# Mutating a nanobody against shikimate kinase

The starting design is a 125-residue nanobody (VHH) that sits against the C-terminal region of shikimate kinase from Bacillaceae, with all three CDR loops touching the target.

Target sequence: MMIKEKSLREKSIVFIGFMGVGKTTIGRLVAQNLYRSFIDIDEQIEKKFQMPVPDVFKLLGEPAFREKEKELVNKYANQSLKVISLGGGAFMQEEIRDVCLNNCTVFYLDMPWDSWKERIHLLMADRPVLQGRSLEDIEELFYSRQAAYASHHSKVTIGKDSPEEIADYITNSLKTAWKLYE

Starting design: QVQLQESGGGLVQAGGSLRLSCTTSGFTSNLYVLSWFRQAPGEEREFVGAIFVLIDLLDYADSVEGRFTISRDNAKNTFYLQMNSLKTEDTAVYYCARFRRRSRVTRGPEDFDVWGQGTQVTVSS

Computed backbone of the complex, before any changes:
């Protein structure tokens, strides 16, 4: 029996990038445009542990979070016709990079440091990896993660456009790549 | 105000090459799609090819694939149509156009909201 390879059109779509760049917002809009289920991996982790992400880090520690993150990404990335958003640190795990790049179409939402820095005050409360760090430490974190994000299929640089405009652009690029012209 | 201006049209013999330019101005975002269309006398405007500028995704009509190449020079705010192995059937007015934001259709002329004035390409036998 020949094992059927997923067509490009059937592959799940994965959004990666640093925290606060809009992965969940844009991913949800793309899922709506494509009539696909949307999976936020951080939300799935919260469901499994029955607590918010900051509490998982505080009470169970980062290793427990990262192990569950890997488990859930492996589960969903092997499914078809999903739109999946990953947490900002997920692509640091090689196994996650491998399963997503082999089984999904991976979009990197890239935001320049200067643009991201302007948003920092809106981001601090809900992101444990940022809490308690100086601006210099956060900048180091930002750039240290960029090497892992270099492993992707498409990059979209986030500027001043609305999430809806970005989602429409991504949807149109996918339809073009799938040859769904009307 | 977004503006597009074509140049580089002319008369060329079949089998020859020509490069068209489209100079862009007034764009406030890199989140756009630019396309070449052409229109022969008595015909509707026909899609030739497109570029998704931010991600450099290229799309070509079957009739030109392998002969035509789209490229761009961000420093000059210009995108190009390199036309090789030209045929008499390629004779047309060539237009560059910008895709209407929020449209779901990527190849129809009705989905493009900014057009250049056009440049004539004539391929003689």
């Amino acid at each position: 029996m020949m094992i059927k390879e997923k067509s490009l059109r059937e592959k799940s779509i994965v959004f990666i990038g640093f925290m606060g760049v809009g992965k969940t917002t844009i991913g949800r809009l793309v899922a709506q445009n494509l009539y696909r289920s949307f999976i936020d991996i951080d939300e799935q982790i919260e469901k499994k542990f029955q607590m918010p992400v900051p509490d998982v880090f505080k009470l169970l520690g980062e290793p427990a979070f990262r192990e569950k993150e890997k488990e859930l990404v492996n589960k969903y990335a092997n499914q078809s016709l999903k739109v999946i958003s990953l947490g900002g640190g997920a692509f640091m795990q090689e196994e996650i990079r491998d399963v997503c790049l082999n089984n999904c179409t991976v979009f990197y939402l890239d935001m320049p440091w200067d643009s991201w820095k302007e948003r920092i005050h809106l981001l601090m409360a809900d992101r444990p990896v940022l809490q308690g760090r100086s601006l210099e430490d956060i900048e180091e974190l930002f750039y240290s993660r960029q090497a892992a994000y270099a492993s992707h299929h498409s990059k979209v640089t986030i500027g001043k456009d609305s999430p809806e405009e970005i989602a429409d652009y991504i949807t149109n690029s996918l339809k073009t790549a799938w040859k769904l012209y009307e | 105000q977004v503006q597009l201006q074509e140049s580089g049209g002319g008369l060329v013999q079949a089998g020859g090459s020509l490069r068209l330019s489209c100079t862009t101005s007034g764009f406030t975002s890199n989140l756009y799609v630019l396309s070449w269309f052409r229109q022969a006398p008595g015909e509707e405007r026909e899609f030739v090819g497109a570029i998704f500028v931010l991600i450099d995704l290229l799309d070509y009509a079957d009739s030109v694939e392998g002969r035509f190449t789209i490229s761009r020079d961000n420093a000059k705010n210009t995108f190009y149509l390199q036309m090789n192995s030209l045929k008499t059937e390629d004779t047309a007015v060539y237009y560059c156009a910008r895709f209407r934001r929020r449209s779901r259709v990527t190849r129809g002329p009705e989905d493009f909201d900014v057009w250049g004035q056009g440049t004539q390409v004539t391929v003689s036998s």

Every structure and binding effect described here is computed, and none is an experimental measurement. Numbering runs sequentially along each chain, not by an antibody scheme, and all residues numbered above 150 belong to the target.

The nanobody's L31, F52, L54 and I55 gather around Y169 on a target helix. Toward one end of that helix, R101 and R102 form salt bridges with the acidic D161, E165 and D168. Beyond the other end, D59 and R107 hydrogen-bond to Y181. Each step mutates the current lead, meaning the best design so far.

Step 1. The mutations are F52->G in CDR2 and R104->V in CDR3. F52 lies against Y169, N172, S173 and T176, while R104 only grazes N172. The variant is predicted to bind far less well than the starting design, which remains the lead. It cannot be placed reliably on the target. Losing a broad aromatic contact is a plausible cause, although the two mutations are not separated.

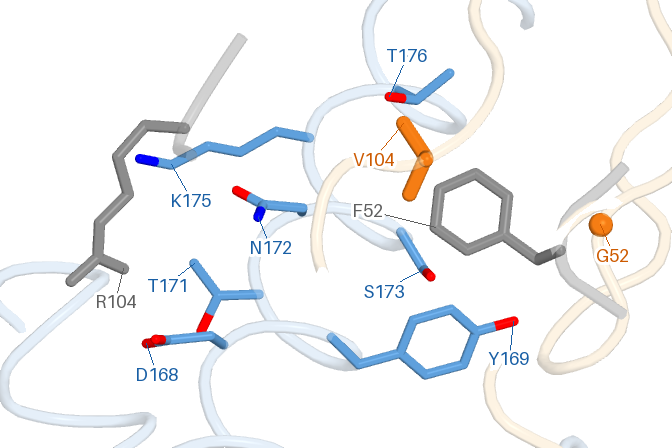
Close-up of F52->G and R104->V near target Y169, N172, S173 and T176, with old side chains gray, new ones orange and target residues blue. These views use one predicted model apiece and draw its polar contacts as dashes; the description keeps to bonds found in a majority of the models.

Step 2. L31->Y changes a CDR1 leucine nestled among D161, E165, I166 and Y169. Predicted recognition of the target is much poorer, and the lead is unchanged. No dependable binding geometry emerges. Tyrosine is longer, more rigid and more polar than leucine, and may not fit the same space.

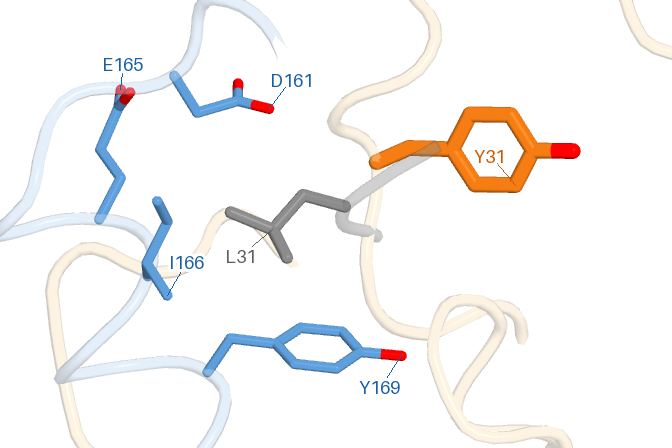
L31->Y laid onto the earlier design's pose, with target D161, E165, I166 and Y169.

Step 3. V33->T in CDR1 accompanies D59->E in CDR2. V33 brushes Y169, while D59 rests against T176 and Y181 and hydrogen-bonds to the latter. The modelled interaction suffers greatly, and neither mutation is kept. The new contacts are uncertain. Glutamate preserves the charge, but its extra length could misplace the hydrogen bond; added polarity at position 33 could also be responsible.

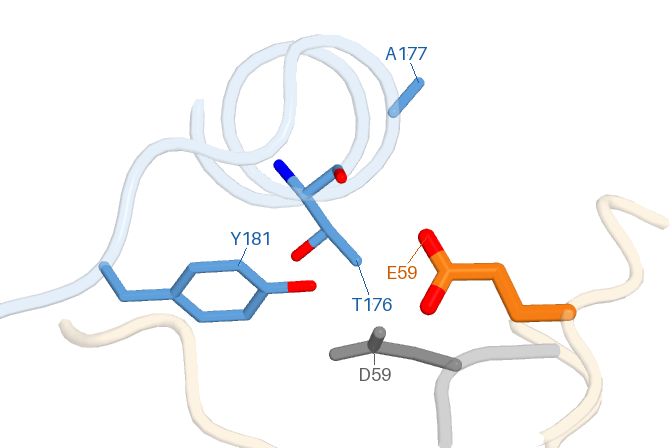
D59->E with target T176, A177 and Y181.

Step 4. R100->K alters a CDR3 residue that has no lasting contact with the target. In the model, the mutation appears to leave the nanobody better at binding, and K100 enters the current lead. Lysine makes no persistent contact either, so the interface does not explain the gain.

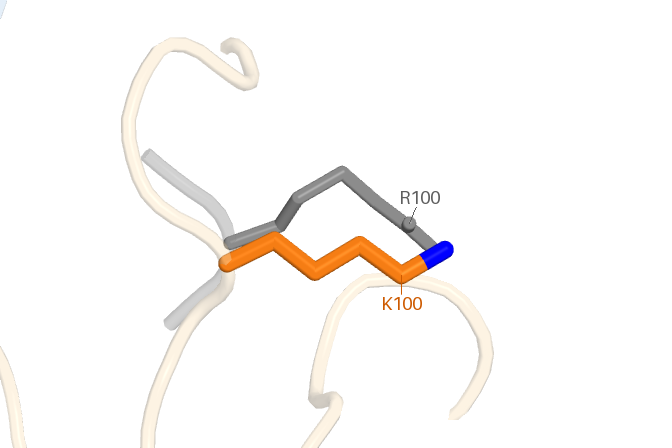
R100->K, with no target residue close enough to be drawn.

Step 5. N30->D in CDR1 is paired with S103->G in CDR3. N30 lightly touches Y169, and the backbone of S103 hydrogen-bonds to N172. The pair is predicted to be strongly affinity-reducing and is dropped. D30 still just reaches Y169, but G103 loses the hydrogen bond. Elsewhere, V105 gains contact with Y181 and R101 loses its salt bridge to E165. Glycine may loosen the loop, or the new negative charge may be unwelcome near the target's acidic patch.

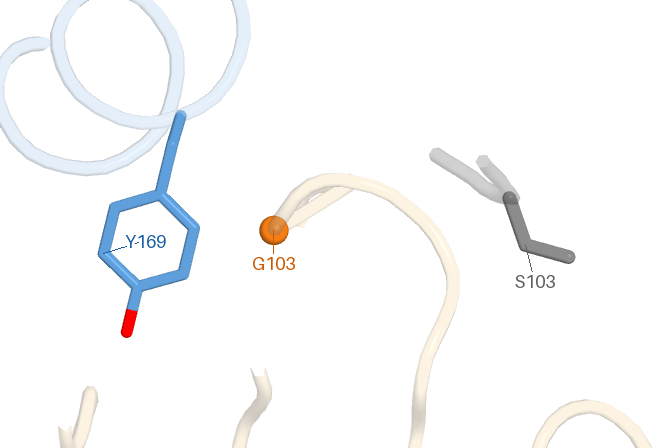
S103->G with target Y169, the old binder laid onto the new pose.

Step 6. R102->Y replaces a CDR3 arginine that lies along E164, E165 and D168 and forms a salt bridge with D168. The variant outperforms the current lead in predicted binding and replaces it, carrying K100 and Y102. The tyrosine rests against Y169 and N172, hydrogen-bonds to T176, and bonds through its backbone to N172. Y32 and V33 now engage Y169, and the I55 backbone bonds to S154, while packing is lost between F52 and N172, L57 and T176, and D59 and Y181. A ring with a polar tip seems to suit this uncharged stretch of helix, though the wider rearrangement may also contribute.

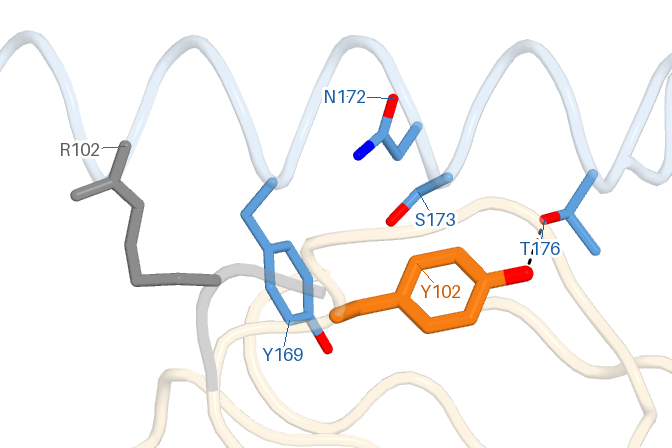
R102->Y with target Y169, N172, S173 and T176, the old binder laid onto the new pose.

Step 7. L31->Y is made in the new lead, where L31 touches D161, E165 and Y169. Computed recognition is much poorer, so leucine stays. Y31 contacts D161, I166 and Y169 and hydrogen-bonds to the T157 backbone, but S29 loses its bond to D161. The larger ring probably displaces CDR1 at a cost that its new bond does not repay.

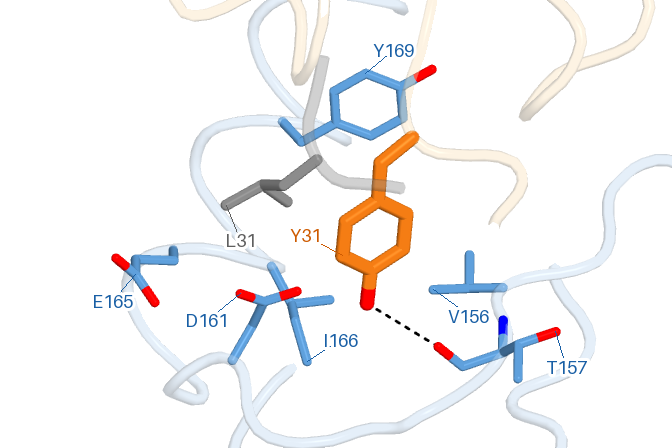
L31->Y with target T157, D161, I166 and Y169.

Step 8. L54->I changes a CDR2 leucine that leans on V156 and Y169 and hydrogen-bonds to Y169 through its backbone. The predicted interaction suffers severely, and the lead stands. The model finds no convincing placement. Isoleucine has the same volume but branches next to the backbone, which may disturb the shape of the loop.

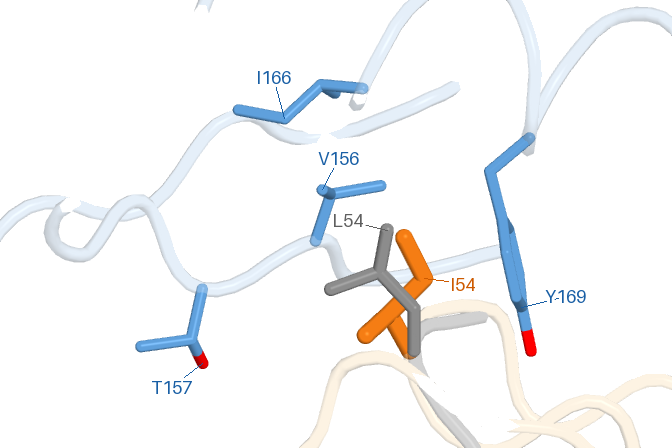
L54->I laid onto the earlier design's pose, with target V156, T157, I166 and Y169.

Step 9. Y102->P and S103->R alter neighbours in CDR3. Y102 engages Y169, N172 and T176, whereas S103 now only skims N172. In the model, the pair appears to leave the nanobody worse at binding, and it is not kept. P102 retains contact with Y169 and the backbone bond to N172, but has no hydroxyl to offer T176, and R103 remains peripheral. F52, D59 and R101 regain contacts, while those of V33 with Y169 and I55 with S154 disappear. The missing tyrosine may explain the decline, but the arginine cannot be excluded.

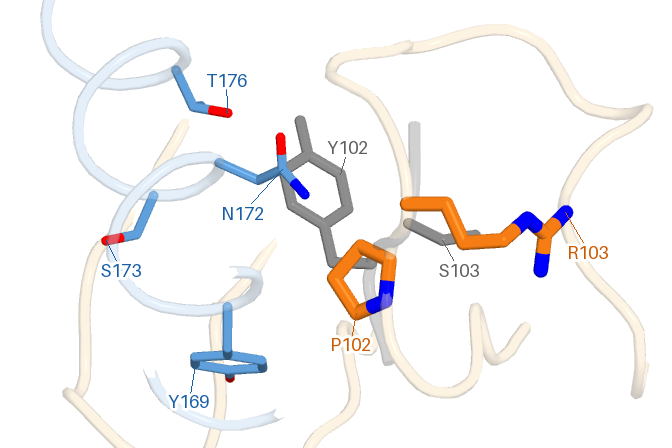
Y102->P and S103->R with target Y169, N172, S173 and T176.

Step 10. L31->Y is combined with R104->K. L31 contacts D161, E165 and Y169, and R104 lies at the fringe of N172 and E182. The combination is computed to reduce affinity sharply and is discarded. Its position on the target is unresolved. The tyrosine could account for this alone, as in step 7, so little is learned about K104.

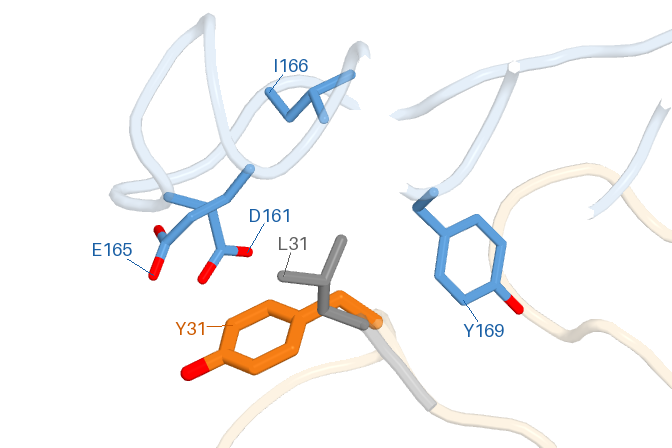
L31->Y laid onto the earlier design's pose, beside target D161, E165, I166 and Y169.

Step 11. L31->V puts a smaller side chain in place of the leucine touching D161, E165 and Y169. The variant falls far short of the current lead in predicted binding and is set aside. V31 reaches D161 and Y169 but no longer E165. Together with the tyrosine results, this suggests a site matched to leucine's length and shape.

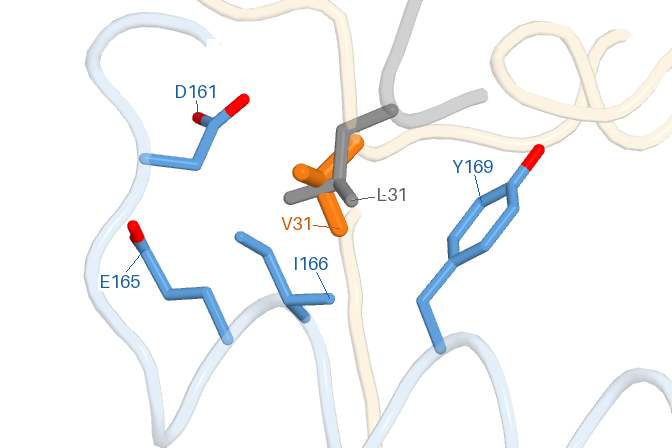
L31->V with target D161, E165, I166 and Y169.

Step 12. The mutations are V33->I and, in CDR3, R107->I. V33 touches Y169, while R107 lies against Y181 and hydrogen-bonds to it, close to the like-charged K179. Modelled recognition is much poorer, and the lead is retained. No reliable complex is obtained. An isoleucine side chain cannot reproduce the hydrogen bond to Y181, and extra bulk at position 33 might also crowd Y169.

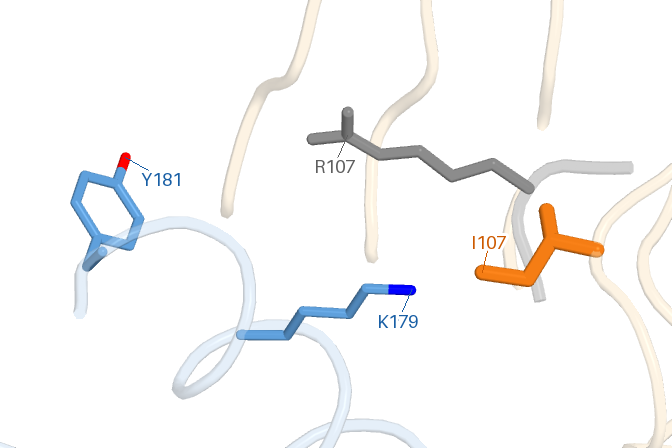
R107->I with target K179 and Y181.

Step 13. L57->I changes a CDR2 leucine resting on S173 and A177. The computed interaction suffers greatly, so L57 remains. I57 keeps S173 but loses A177, and the contacts of V33 with Y169 and I55 with S154 also vanish. Moving the branch point probably spoils the fit against these small helix residues and shifts nearby loops.

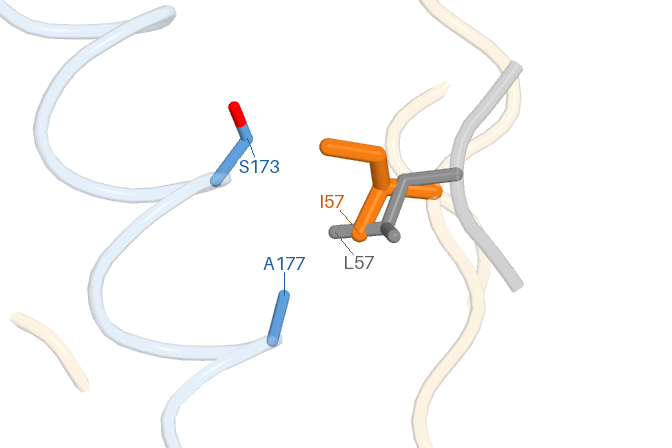
L57->I with target S173 and A177.

Step 14. L54->F introduces an aromatic ring where leucine contacts V156 and Y169. In the model, this appears to leave the nanobody far worse at binding, and the lead is unchanged. The variant has no well-defined docking position. The ring may be too bulky for CDR2 to keep its backbone close to Y169.

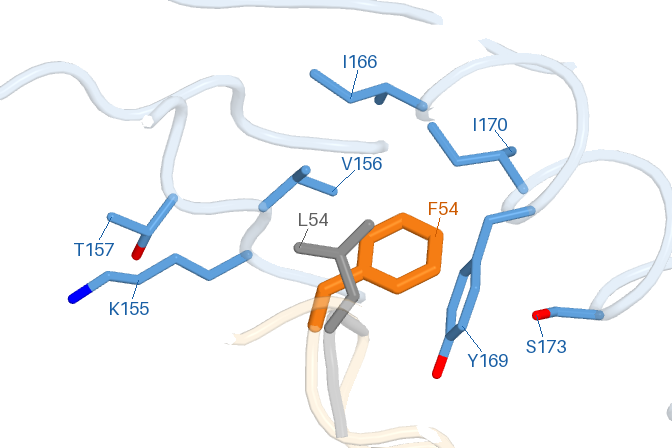
L54->F laid onto the earlier design's pose, with target K155, V156, I166, Y169 and I170.

Step 15. R107->V replaces the arginine that bonds to and rests on Y181 near K179. The mutation is predicted to be strongly affinity-reducing and is not adopted. No trustworthy contacts can be assigned. Because the change is made alone, it suggests that arginine's reach and hydrogen bonding outweigh any repulsion from K179, consistent with step 12.

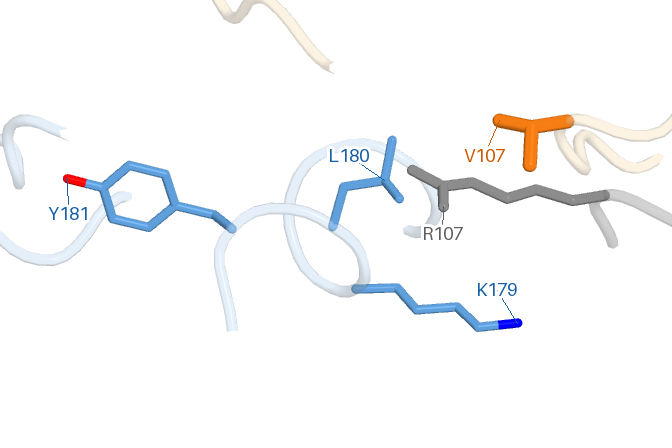
R107->V with target K179, L180 and Y181.

Step 16. L54->Y and L57->T change the leucines that contact V156 and Y169, and S173 and A177, respectively. The variant is predicted to underperform the current lead by a wide margin and is dropped. Y54 merely grazes K155, while T57 touches S173, T176 and A177. F52, I55 and D59 gain packing, but L31 loses E165, V33 loses Y169 and I55 loses its bond to S154. Poor accommodation of a ring at position 54 would agree with step 14, although threonine may share the cost.

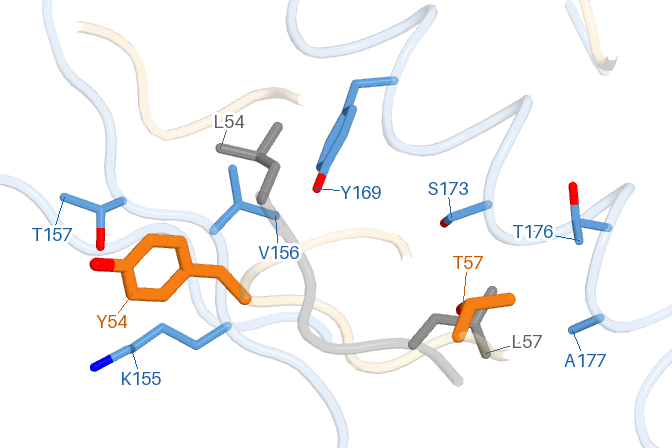
L54->Y and L57->T with target K155, V156, Y169, S173, T176 and A177.

Step 17. R101->S changes the CDR3 arginine that forms a salt bridge with E165. Predicted recognition is much poorer, and R101 stays. The model cannot settle on a bound arrangement. Serine is short and neutral, so the likely cause is lost charge pairing with the acidic end of the helix.

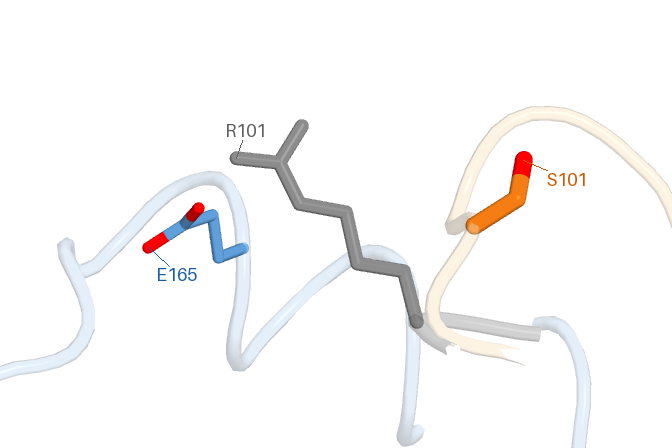
R101->S with target E165.

Step 18. L54->G is combined with V105->P in CDR3. L54 contacts V156 and Y169, while V105 lies against N172, K175, T176 and Y181 and shares a backbone-to-backbone hydrogen bond with E182. The predicted interaction benefits, and both mutations enter the lead. G54 only brushes K155 and Y169, and P105 keeps the valine's contacts except N172. N30 now bonds to the T157 backbone, L31 trades D161 and E165 for V156, and F52 gains a backbone bond to Y169 as Y32 loses one. Glycine may let CDR2 settle in a way that isoleucine and aromatic rings do not, and proline may stiffen CDR3 usefully, but neither can be credited separately.

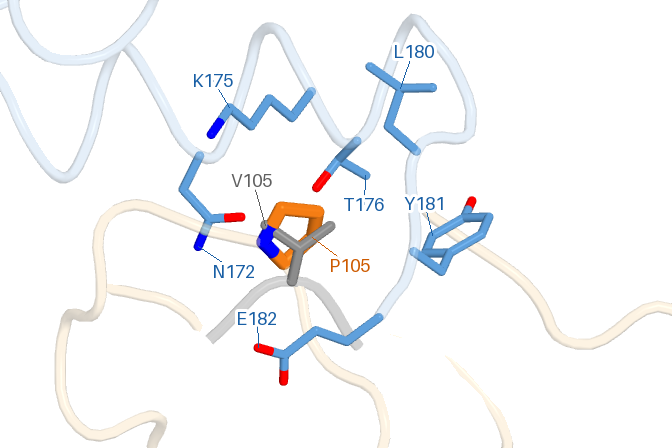
V105->P with target N172, K175, T176, Y181 and E182.

The best design overall carries L54->G, R100->K, R102->Y and V105->P. It is predicted to bind far better than the starting design, and its interface is modelled with confidence.

Final design: QVQLQESGGGLVQAGGSLRLSCTTSGFTSNLYVLSWFRQAPGEEREFVGAIFVGIDLLDYADSVEGRFTISRDNAKNTFYLQMNSLKTEDTAVYYCARFKRYSRPTRGPEDFDVWGQGTQVTVSS

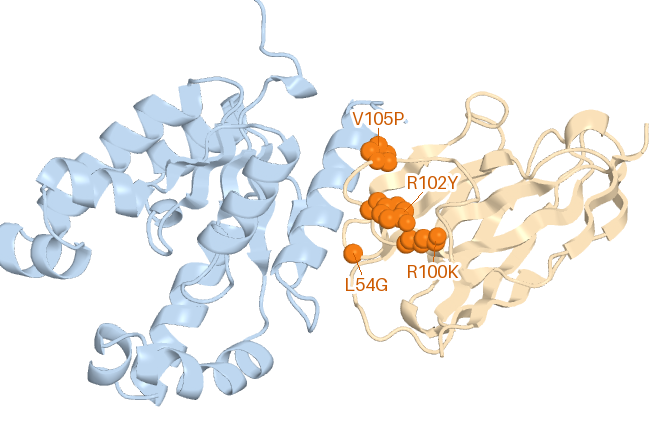
The whole final complex, with the target pale blue, the binder pale orange and side chains that differ from the start as orange spheres.

The predictions favor a binder that surrounds target Y169 with closely fitted hydrophobic side chains and CDR2 backbone hydrogen bonds. This means leucine at 31, phenylalanine at 52 and isoleucine at 55, with leucine at 57 farther along the helix. Polar contacts hold the two ends: a long, positive R101 pairs with D161 and E165, while D59 and R107 hydrogen-bond to Y181. Glycine at 54 and proline at 105 are favored as a pair. Lysine at 100 and tyrosine at 102 each improve predicted binding when introduced, although neither is among the final design's main contacts.

The predictions disfavor tyrosine or valine at 31, isoleucine or an aromatic ring at 54, isoleucine at 57, and short, uncharged replacements for R101 or R107. On this surface, shape appears to matter so much that even exchanging leucine for isoleucine can carry a large predicted cost.